Biochemist: How does a binder cover a patch of hydrophobic and aromatic side chains while accommodating the charges beside it? That is the problem on TusB, a sulfurtransferase complex subunit from Simiduia.

The target sequence is: MTTLHIVSKSLANADVQIALVTAQKKDAIVLIGDAVYALFDKSTIETKAKIFALSPDLNARGLDISTDTIQTIVELVDYAGFVKLTESHHPIVSWY

The starting nanobody, numbered sequentially along its chain, is: EVQLVESGGGLVQPGGSLRLSCAASGRIDSNAMMGWFRQAPGQEREFVALIEWGDGFTDYSDSAKGRFTISRDNAKNTVYLQMNSLKPEDTGVYFCAAFDFEPEFSVYWGQGTQVTVSS

Modelled complex:
Amino acid sequence: MTTLHIVSKSLANADVQIALVTAQKKDAIVLIGDAVYALFDKSTIETKAKIFALSPDLNARGLDISTDTIQTIVELVDYAGFVKLTESHHPIVSWY
Amino acid sequence: EVQLVESGGGLVQPGGSLRLSCAASGRIDSNAMMGWFRQAPGQEREFVALIEWGDGFTDYSDSAKGRFTISRDNAKNTVYLQMNSLKPEDTGVYFCAAFDFEPEFSVYWGQGTQVTVSS
């Protein structure tokens, strides 16, 4: 099965970094809450896993990545997409 | 463990209104999110509206904006969806959902309440 990591902590957090570097290609990472700020510090994002970010949380913080190269490695999801991720991955691990 | 019970669905004419309720039993963390999703026959479940339990921040799908209002009553552990200007396209089963992030991620779904908008 493929793991979904739901990350709301800073990606600089040591436990989160361990999760990123040990994640496999089939795993997914979804950034929510304040973790979406990591999209503006690419040095904290090194992983084999597919990266998603919750667009409502970007919008709530006034953040826009439409002109940033980070969008080539991250996929934005709305709440419906977030639910689909939680339904298509197991286990689910939350970094809160 | 949280149980969600929806109510307020029914048959209504186009342009009419309904108010859905979702009562949660059990503990709701201040970091939780609660909301409404709907599913028409043969369609994927789609997002309608969501409210953050702690600070009351709300978000809506494009189809709900301007017509639907989500609100909460913390004392009753209840979330409401006021649906105005209903259209036949709003027909479906409306599910309440709760997303709790501590200590581990959990998703809770209600059994759903039918909303039918028909002349």

Structural biologist: The target offers Ile6, Ile32, Tyr79, Phe82, Val83, Ile92 and Tyr96, along with charged Asp57, Arg61 and Lys84. The structures and binding effects we discuss are all computed predictions, with nothing measured.

Biochemist: Take V107L, in the nanobody's CDR3. Val107 has no steady contact with the target.

Structural biologist: The predicted effect is strongly positive, and this mutant becomes the current lead. Leu107 packs against the target's Val83. Its extra carbon probably lets it reach hydrophobic surface that valine falls short of.

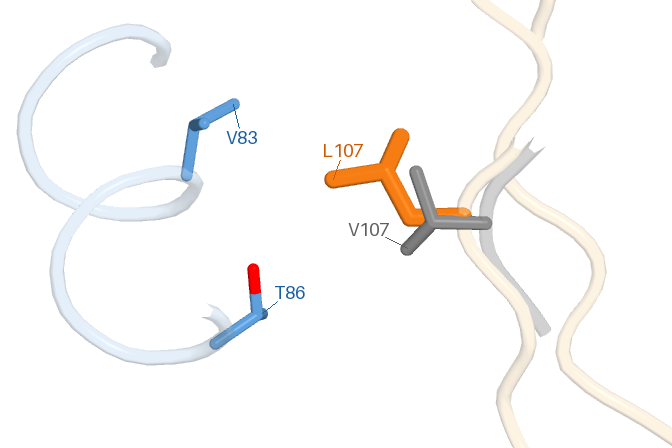
V107L near target Val83 and Thr86, with the old side chain gray, the new one orange and target residues blue. Each close-up shows one of several predicted models, with close polar atoms joined by dashes; some don't hold up in repeat predictions, and the text doesn't count them.

Biochemist: What about M33R in CDR1? In the current lead, Met33 makes no consistent contact.

Structural biologist: It is predicted to improve binding, so we keep it. Arg33 forms a salt bridge with target Asp57 and both hydrogen-bonds to and packs on target Tyr79. A long, positively charged side chain seems to suit both neighbors. Elsewhere, binder Asp59 gains target Pro56, while binder Asn31 leaves target Tyr96 and binder Arg45 loses its salt bridge to target Glu87.

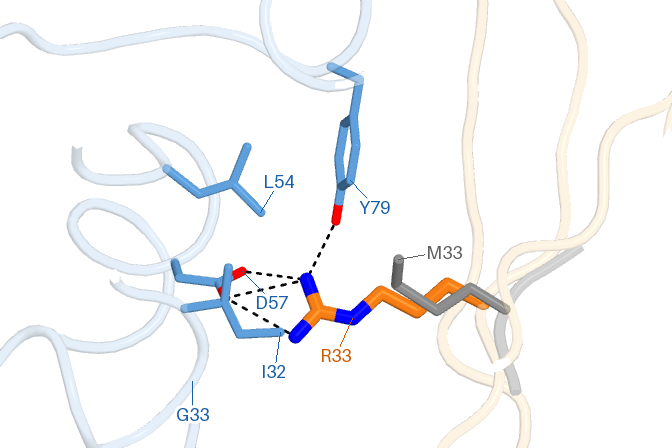
M33R beside target Leu54, Asp57 and Tyr79.

Biochemist: And F99M? That CDR3 phenylalanine rests on the target's Phe82 and Val83.

Structural biologist: Predicted binding is essentially unchanged, and Phe99 stays. Methionine holds Phe82 but lets go of Val83, so a flexible hydrophobic chain apparently does enough in this setting.

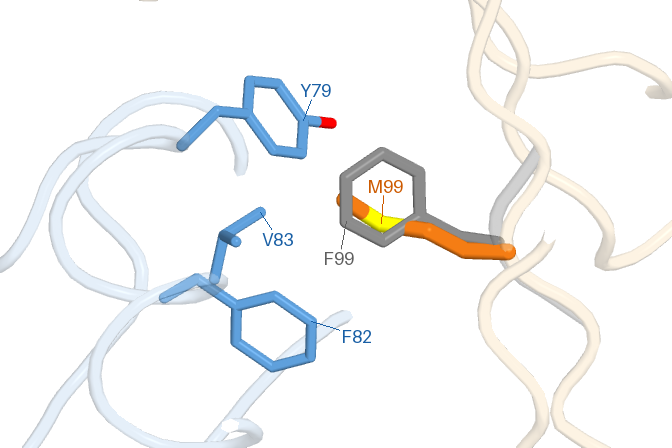
F99M with target Tyr79, Phe82 and Val83.

Biochemist: F105A shortens a CDR3 side chain that touches target Ile6, Phe82, Thr86 and Ile92.

Structural biologist: That mutant is predicted to bind much more weakly. Ala105 reaches only Ile6 and Ser94 on the target, and binder Arg33 and Asp59 lose some packing too. A methyl group presumably leaves most of the ring's space empty.

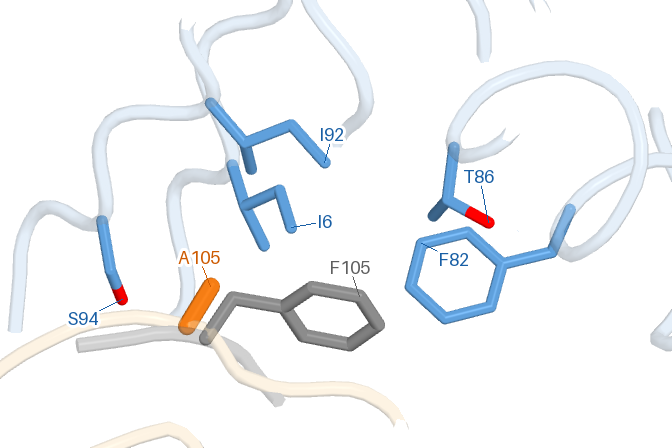
F105A among target Ile6, Phe82, Thr86, Ile92 and Ser94.

Biochemist: In CDR2, Asp59 lies against target Pro56 and Tyr79. What does D59F do?

Structural biologist: It comes out far behind in the prediction. Phe59 touches the same two residues, so its own contacts don't explain the drop. Binder Arg33 stops packing on Tyr79, which may mean the ring disturbs that neighborhood.

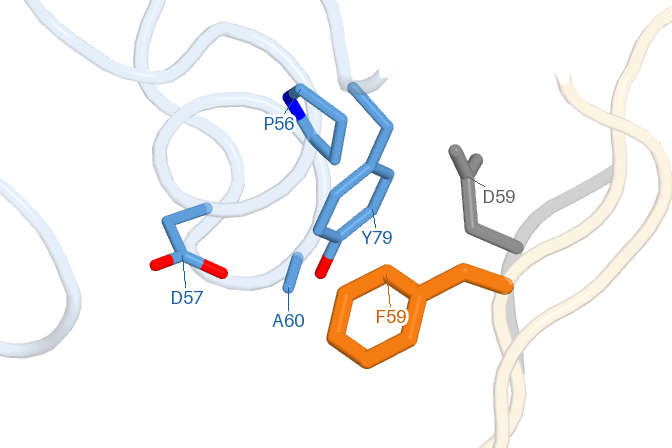
D59F near target Pro56, Asp57, Ala60 and Tyr79.

Biochemist: E102G removes a CDR3 side chain that packs on target Tyr96.

Structural biologist: This is a better predicted binder and takes over as the current lead. Gly102 makes a backbone hydrogen bond to target Ser94, while binder Phe101 gives up its own bond to Ser94 and its contact with target Ile6. Glycine's flexibility may let the loop settle differently against that strand, and shedding the charge could also help.

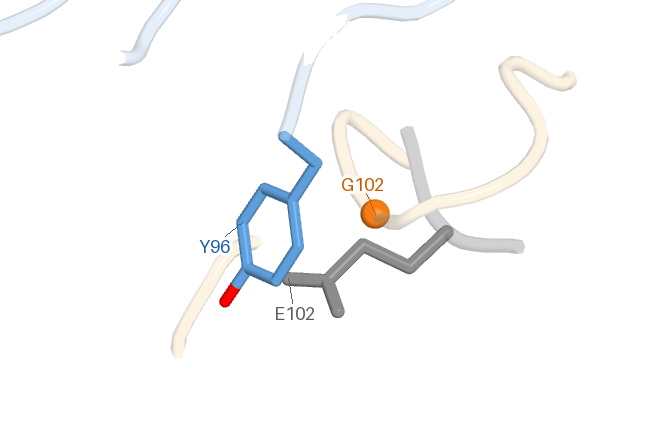
E102G next to target Tyr96.

Biochemist: With Gly102 in place, how does F99M fare? Phe99 still sits on target Phe82 and Val83.

Structural biologist: Now it is predicted to impair binding, so phenylalanine remains. Met99 touches target Tyr79 and Phe82 and again misses Val83. Perhaps the altered loop depends more on the rigid ring. A replacement tolerated in one background can be costly in another.

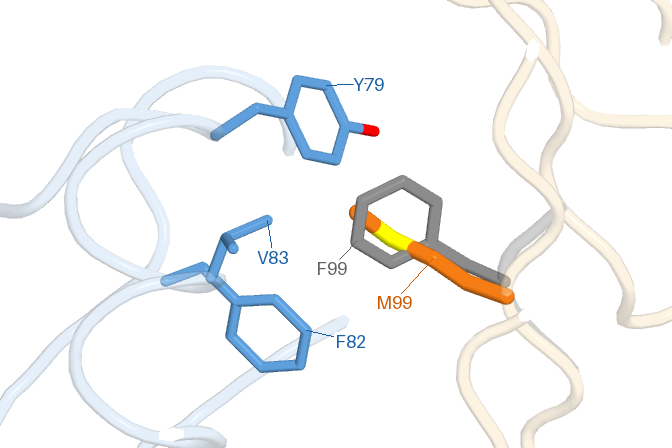
F99M in the Gly102 background, with target Tyr79, Phe82 and Val83.

Biochemist: Consider F99N+P103I. Besides Phe99 on target Phe82 and Val83, it changes CDR3's Pro103, which packs on target Tyr96.

Structural biologist: The predicted effect is strongly negative. No reliable bound arrangement emerges, so I can't describe new contacts. A polar amide on that hydrophobic patch is a plausible cause, but the two replacements can't be separated.

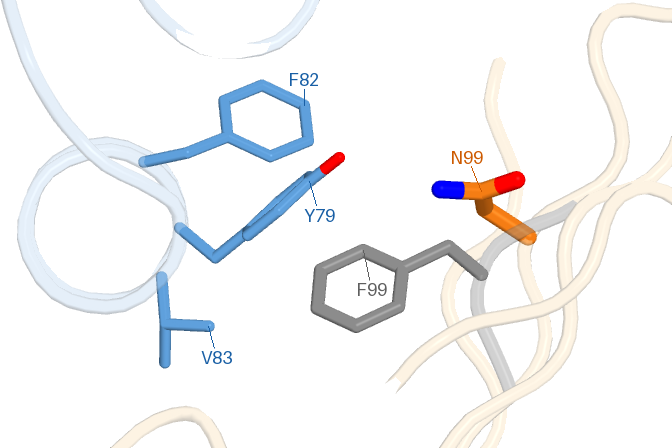
F99N with target Tyr79, Phe82 and Val83.

Biochemist: What of E52D+F57R in CDR2? Glu52 sits close to the like charge of target Asp57, and binder Phe57 has no steady contact at this point.

Structural biologist: The pair comes out ahead in the prediction, and both are carried forward. The shorter Asp52 has no regular contact with the target. Binder Arg57 forms a salt bridge with target Asp57 and packs on target Ala60, though it lies near the target's positive Arg61. Binder Asn31 regains target Tyr96, with a hydrogen bond, and binder Phe37 leaves target Ala80. Relief of repulsion may contribute, but neither replacement can take the credit alone.

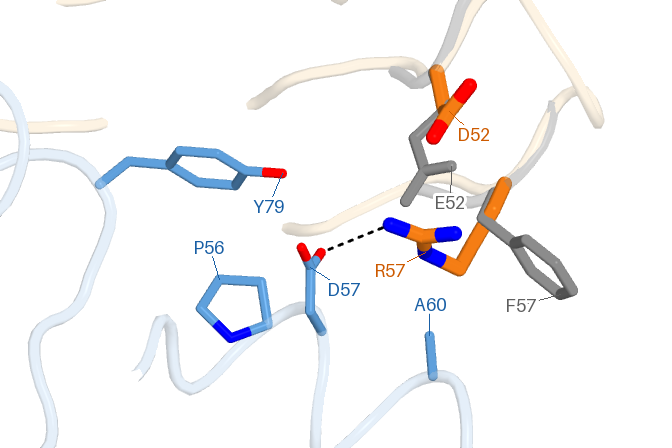
E52D+F57R near target Pro56, Asp57, Ala60 and Tyr79.

Biochemist: Back in CDR3, there is F101W+P103V. Phe101 packs on target Ile32 and Phe82, and Pro103 on target Tyr96.

Structural biologist: That is a much poorer predicted binder. Trp101 keeps both contacts and adds target Ile6, while Val103 loses Tyr96 and only grazes target Ser94. Either the larger ring or the loss of proline could be unsettling the loop.

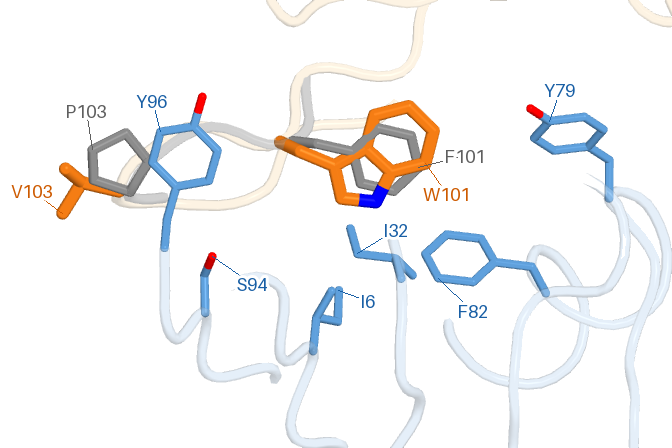
F101W+P103V with target Ile6, Ile32, Phe82, Ser94 and Tyr96.

Biochemist: Then what about F101W alone, changing only the ring on target Ile32 and Phe82?

Structural biologist: It too falls far behind in the prediction, so tryptophan is sufficient for a large loss. It again touches target Ile6, Ile32 and Phe82, and that wider contact doesn't account for the result. The indole may simply be too bulky to sit well.

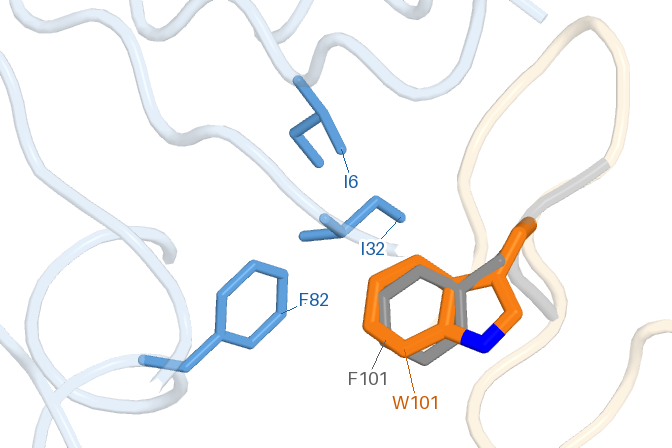
F101W against target Ile6, Ile32 and Phe82.

Biochemist: And P103M alone, replacing the proline on target Tyr96?

Structural biologist: The prediction is about level, and the current lead keeps proline. Met103 also packs on Tyr96, which suggests that another nonpolar side chain can do this job without proline's backbone constraint.

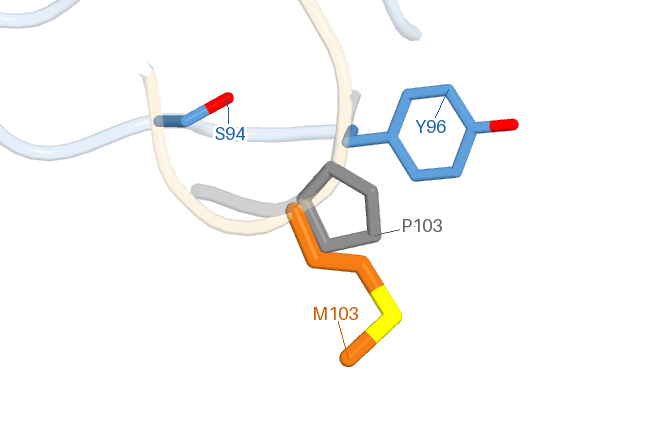
P103M beside target Ser94 and Tyr96.

Biochemist: How about N31D+L50T? Asn31 in CDR1 hydrogen-bonds to and packs on target Tyr96, and Leu50 in CDR2 packs on target Tyr79.

Structural biologist: This mutant is predicted to bind more weakly. Asp31 no longer holds Tyr96, whereas Thr50 still touches Tyr79. The lost Tyr96 interaction could matter, as could threonine's smaller hydrophobic surface; the pair doesn't tell us which.

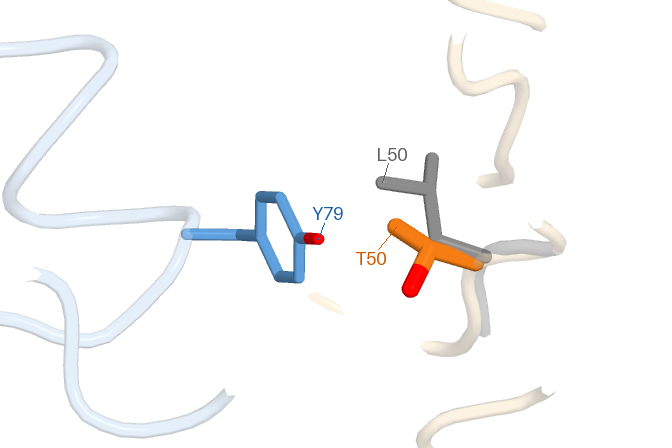
L50T next to target Tyr79.

Biochemist: F105R puts arginine where the ring meets target Ile6, Phe82, Thr86 and Ile92.

Structural biologist: It is predicted to impair binding severely, and the complex has no dependable pose. Burying a charge among mostly nonpolar residues is probably costly. Taken with alanine, this suggests the position needs both bulk and hydrophobicity.

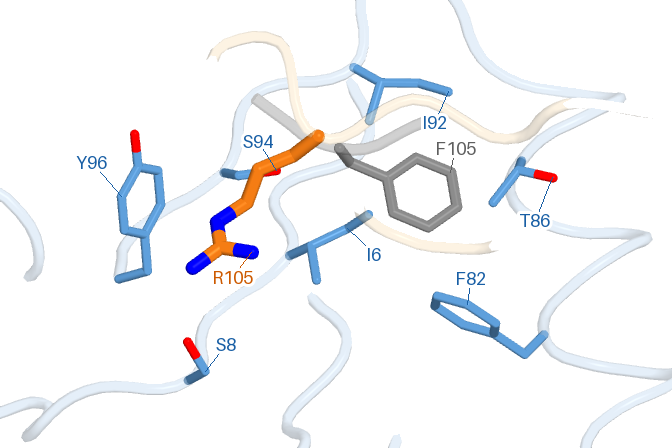
F105R with target Ile6, Phe82, Thr86, Ile92 and Tyr96.

Biochemist: What happens with F99E, again at the phenylalanine on target Phe82 and Val83?

Structural biologist: The predicted effect is negative, and large. Glu99 retains only Phe82. Some contacts appear elsewhere, including a backbone hydrogen bond between binder Pro103 and target Ser94, but binder Asn31 and Arg33 lose their hydrogen bonds to target Tyr96 and Tyr79. The hydrophobic patch likely offers a carboxylate nothing in return for the water it sheds.

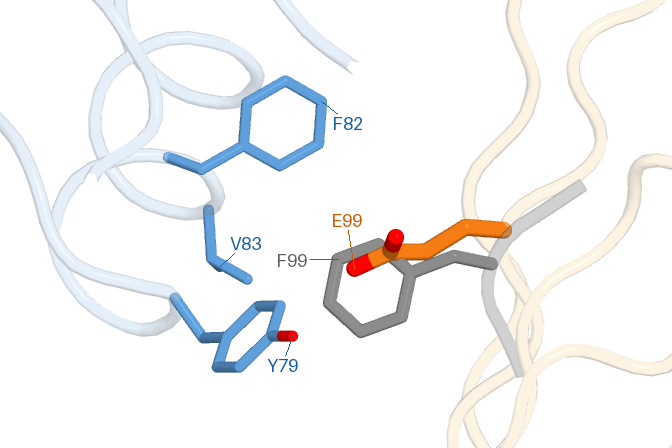
F99E with target Tyr79, Phe82 and Val83.

Biochemist: And R57Y? Binder Arg57 pairs with target Asp57, packs on target Ala60 and lies near target Arg61.

Structural biologist: Predicted binding hardly moves, so arginine stays. Tyr57 packs on target Asn59 and Ala60, and the backbone bond to target Ser94 passes from binder Gly102 to Phe105. The salt bridge thus seems dispensable, perhaps because tyrosine adds packing and avoids repulsion from Arg61.

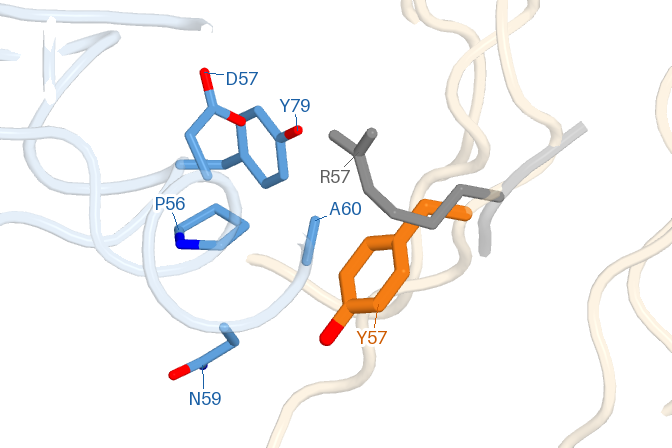
R57Y near target Asp57, Asn59 and Ala60.

Biochemist: Take R33T+P103Y. Arg33 engages target Asp57 and Tyr79, and Pro103 rests on target Tyr96.

Structural biologist: It is a far poorer predicted binder. Thr33 makes no lasting contact, and Tyr103 only brushes target Ser94 and Tyr96. Binder Gly102 loses its bond to Ser94, although binder Arg45 recovers target Glu87. Threonine is probably too short to stand in for arginine, but the tyrosine may share the blame.

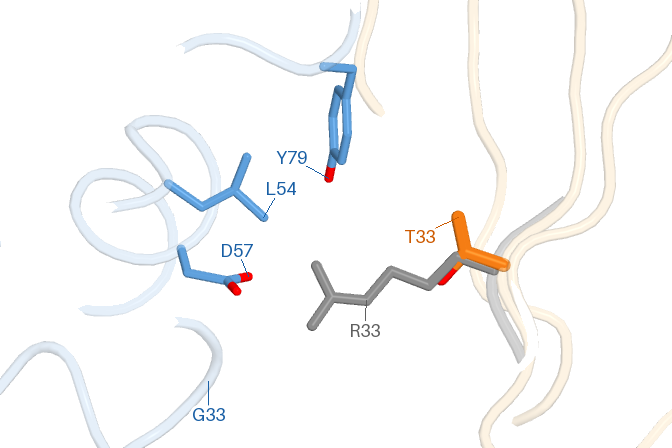
R33T with target Leu54, Asp57 and Tyr79.

Biochemist: What about R33E+F99R? That changes the arginine on target Asp57 and Tyr79, and the phenylalanine on target Phe82 and Val83.

Structural biologist: The pair is predicted to bind far more weakly, with no trustworthy placement on the target. In the current lead's pose, Glu33 would face a like charge and Arg99 would sit on hydrophobic surface. Either could be responsible.

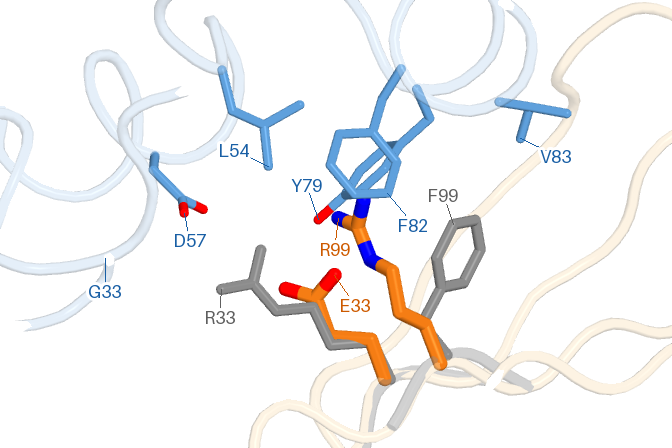
R33E+F99R laid onto the current lead's pose, with target Asp57, Tyr79, Phe82 and Val83.

Biochemist: Which design is best overall?

Structural biologist: The one carrying M33R+E52D+F57R+E102G+V107L. It comes out far ahead of the starting nanobody in the prediction, with a confidently modelled interface.

Its sequence is: EVQLVESGGGLVQPGGSLRLSCAASGRIDSNARMGWFRQAPGQEREFVALIDWGDGRTDYSDSAKGRFTISRDNAKNTVYLQMNSLKPEDTGVYFCAAFDFGPEFSLYWGQGTQVTVSS

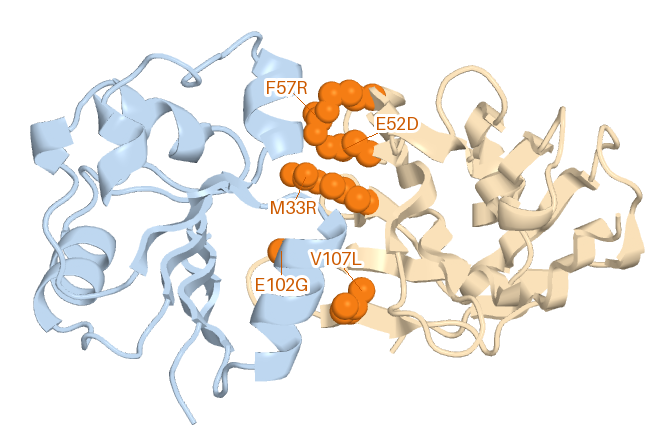
The whole final complex, with the target pale blue, the binder pale orange and side chains that differ from the start as orange spheres.

Biochemist: So what does this target want from a binder?

Structural biologist: The predictions favor a close-fitting hydrophobic CDR3: phenylalanines at 99, 101 and 105 around target Phe82, and leucine at 107 reaching target Val83. They favor glycine at binder position 102, by target Ser94, while 103 accepts proline or methionine on target Tyr96. Framework Phe37, Phe47 and Trp109 add packing on target Tyr79 and Val83, and framework Glu44 pairs with target Lys84, though none of these is varied here.

On the polar side, they favor arginine at binder position 33, spanning target Asp57 and Tyr79. Binder position 57 takes arginine or tyrosine alongside Asp52. Binder Asp59 is worth keeping, as are Asn31 and Leu50, although those two are only changed together. The replacements to avoid are charges at 99 or 105, a small side chain at 105, tryptophan at 101 and phenylalanine at 59.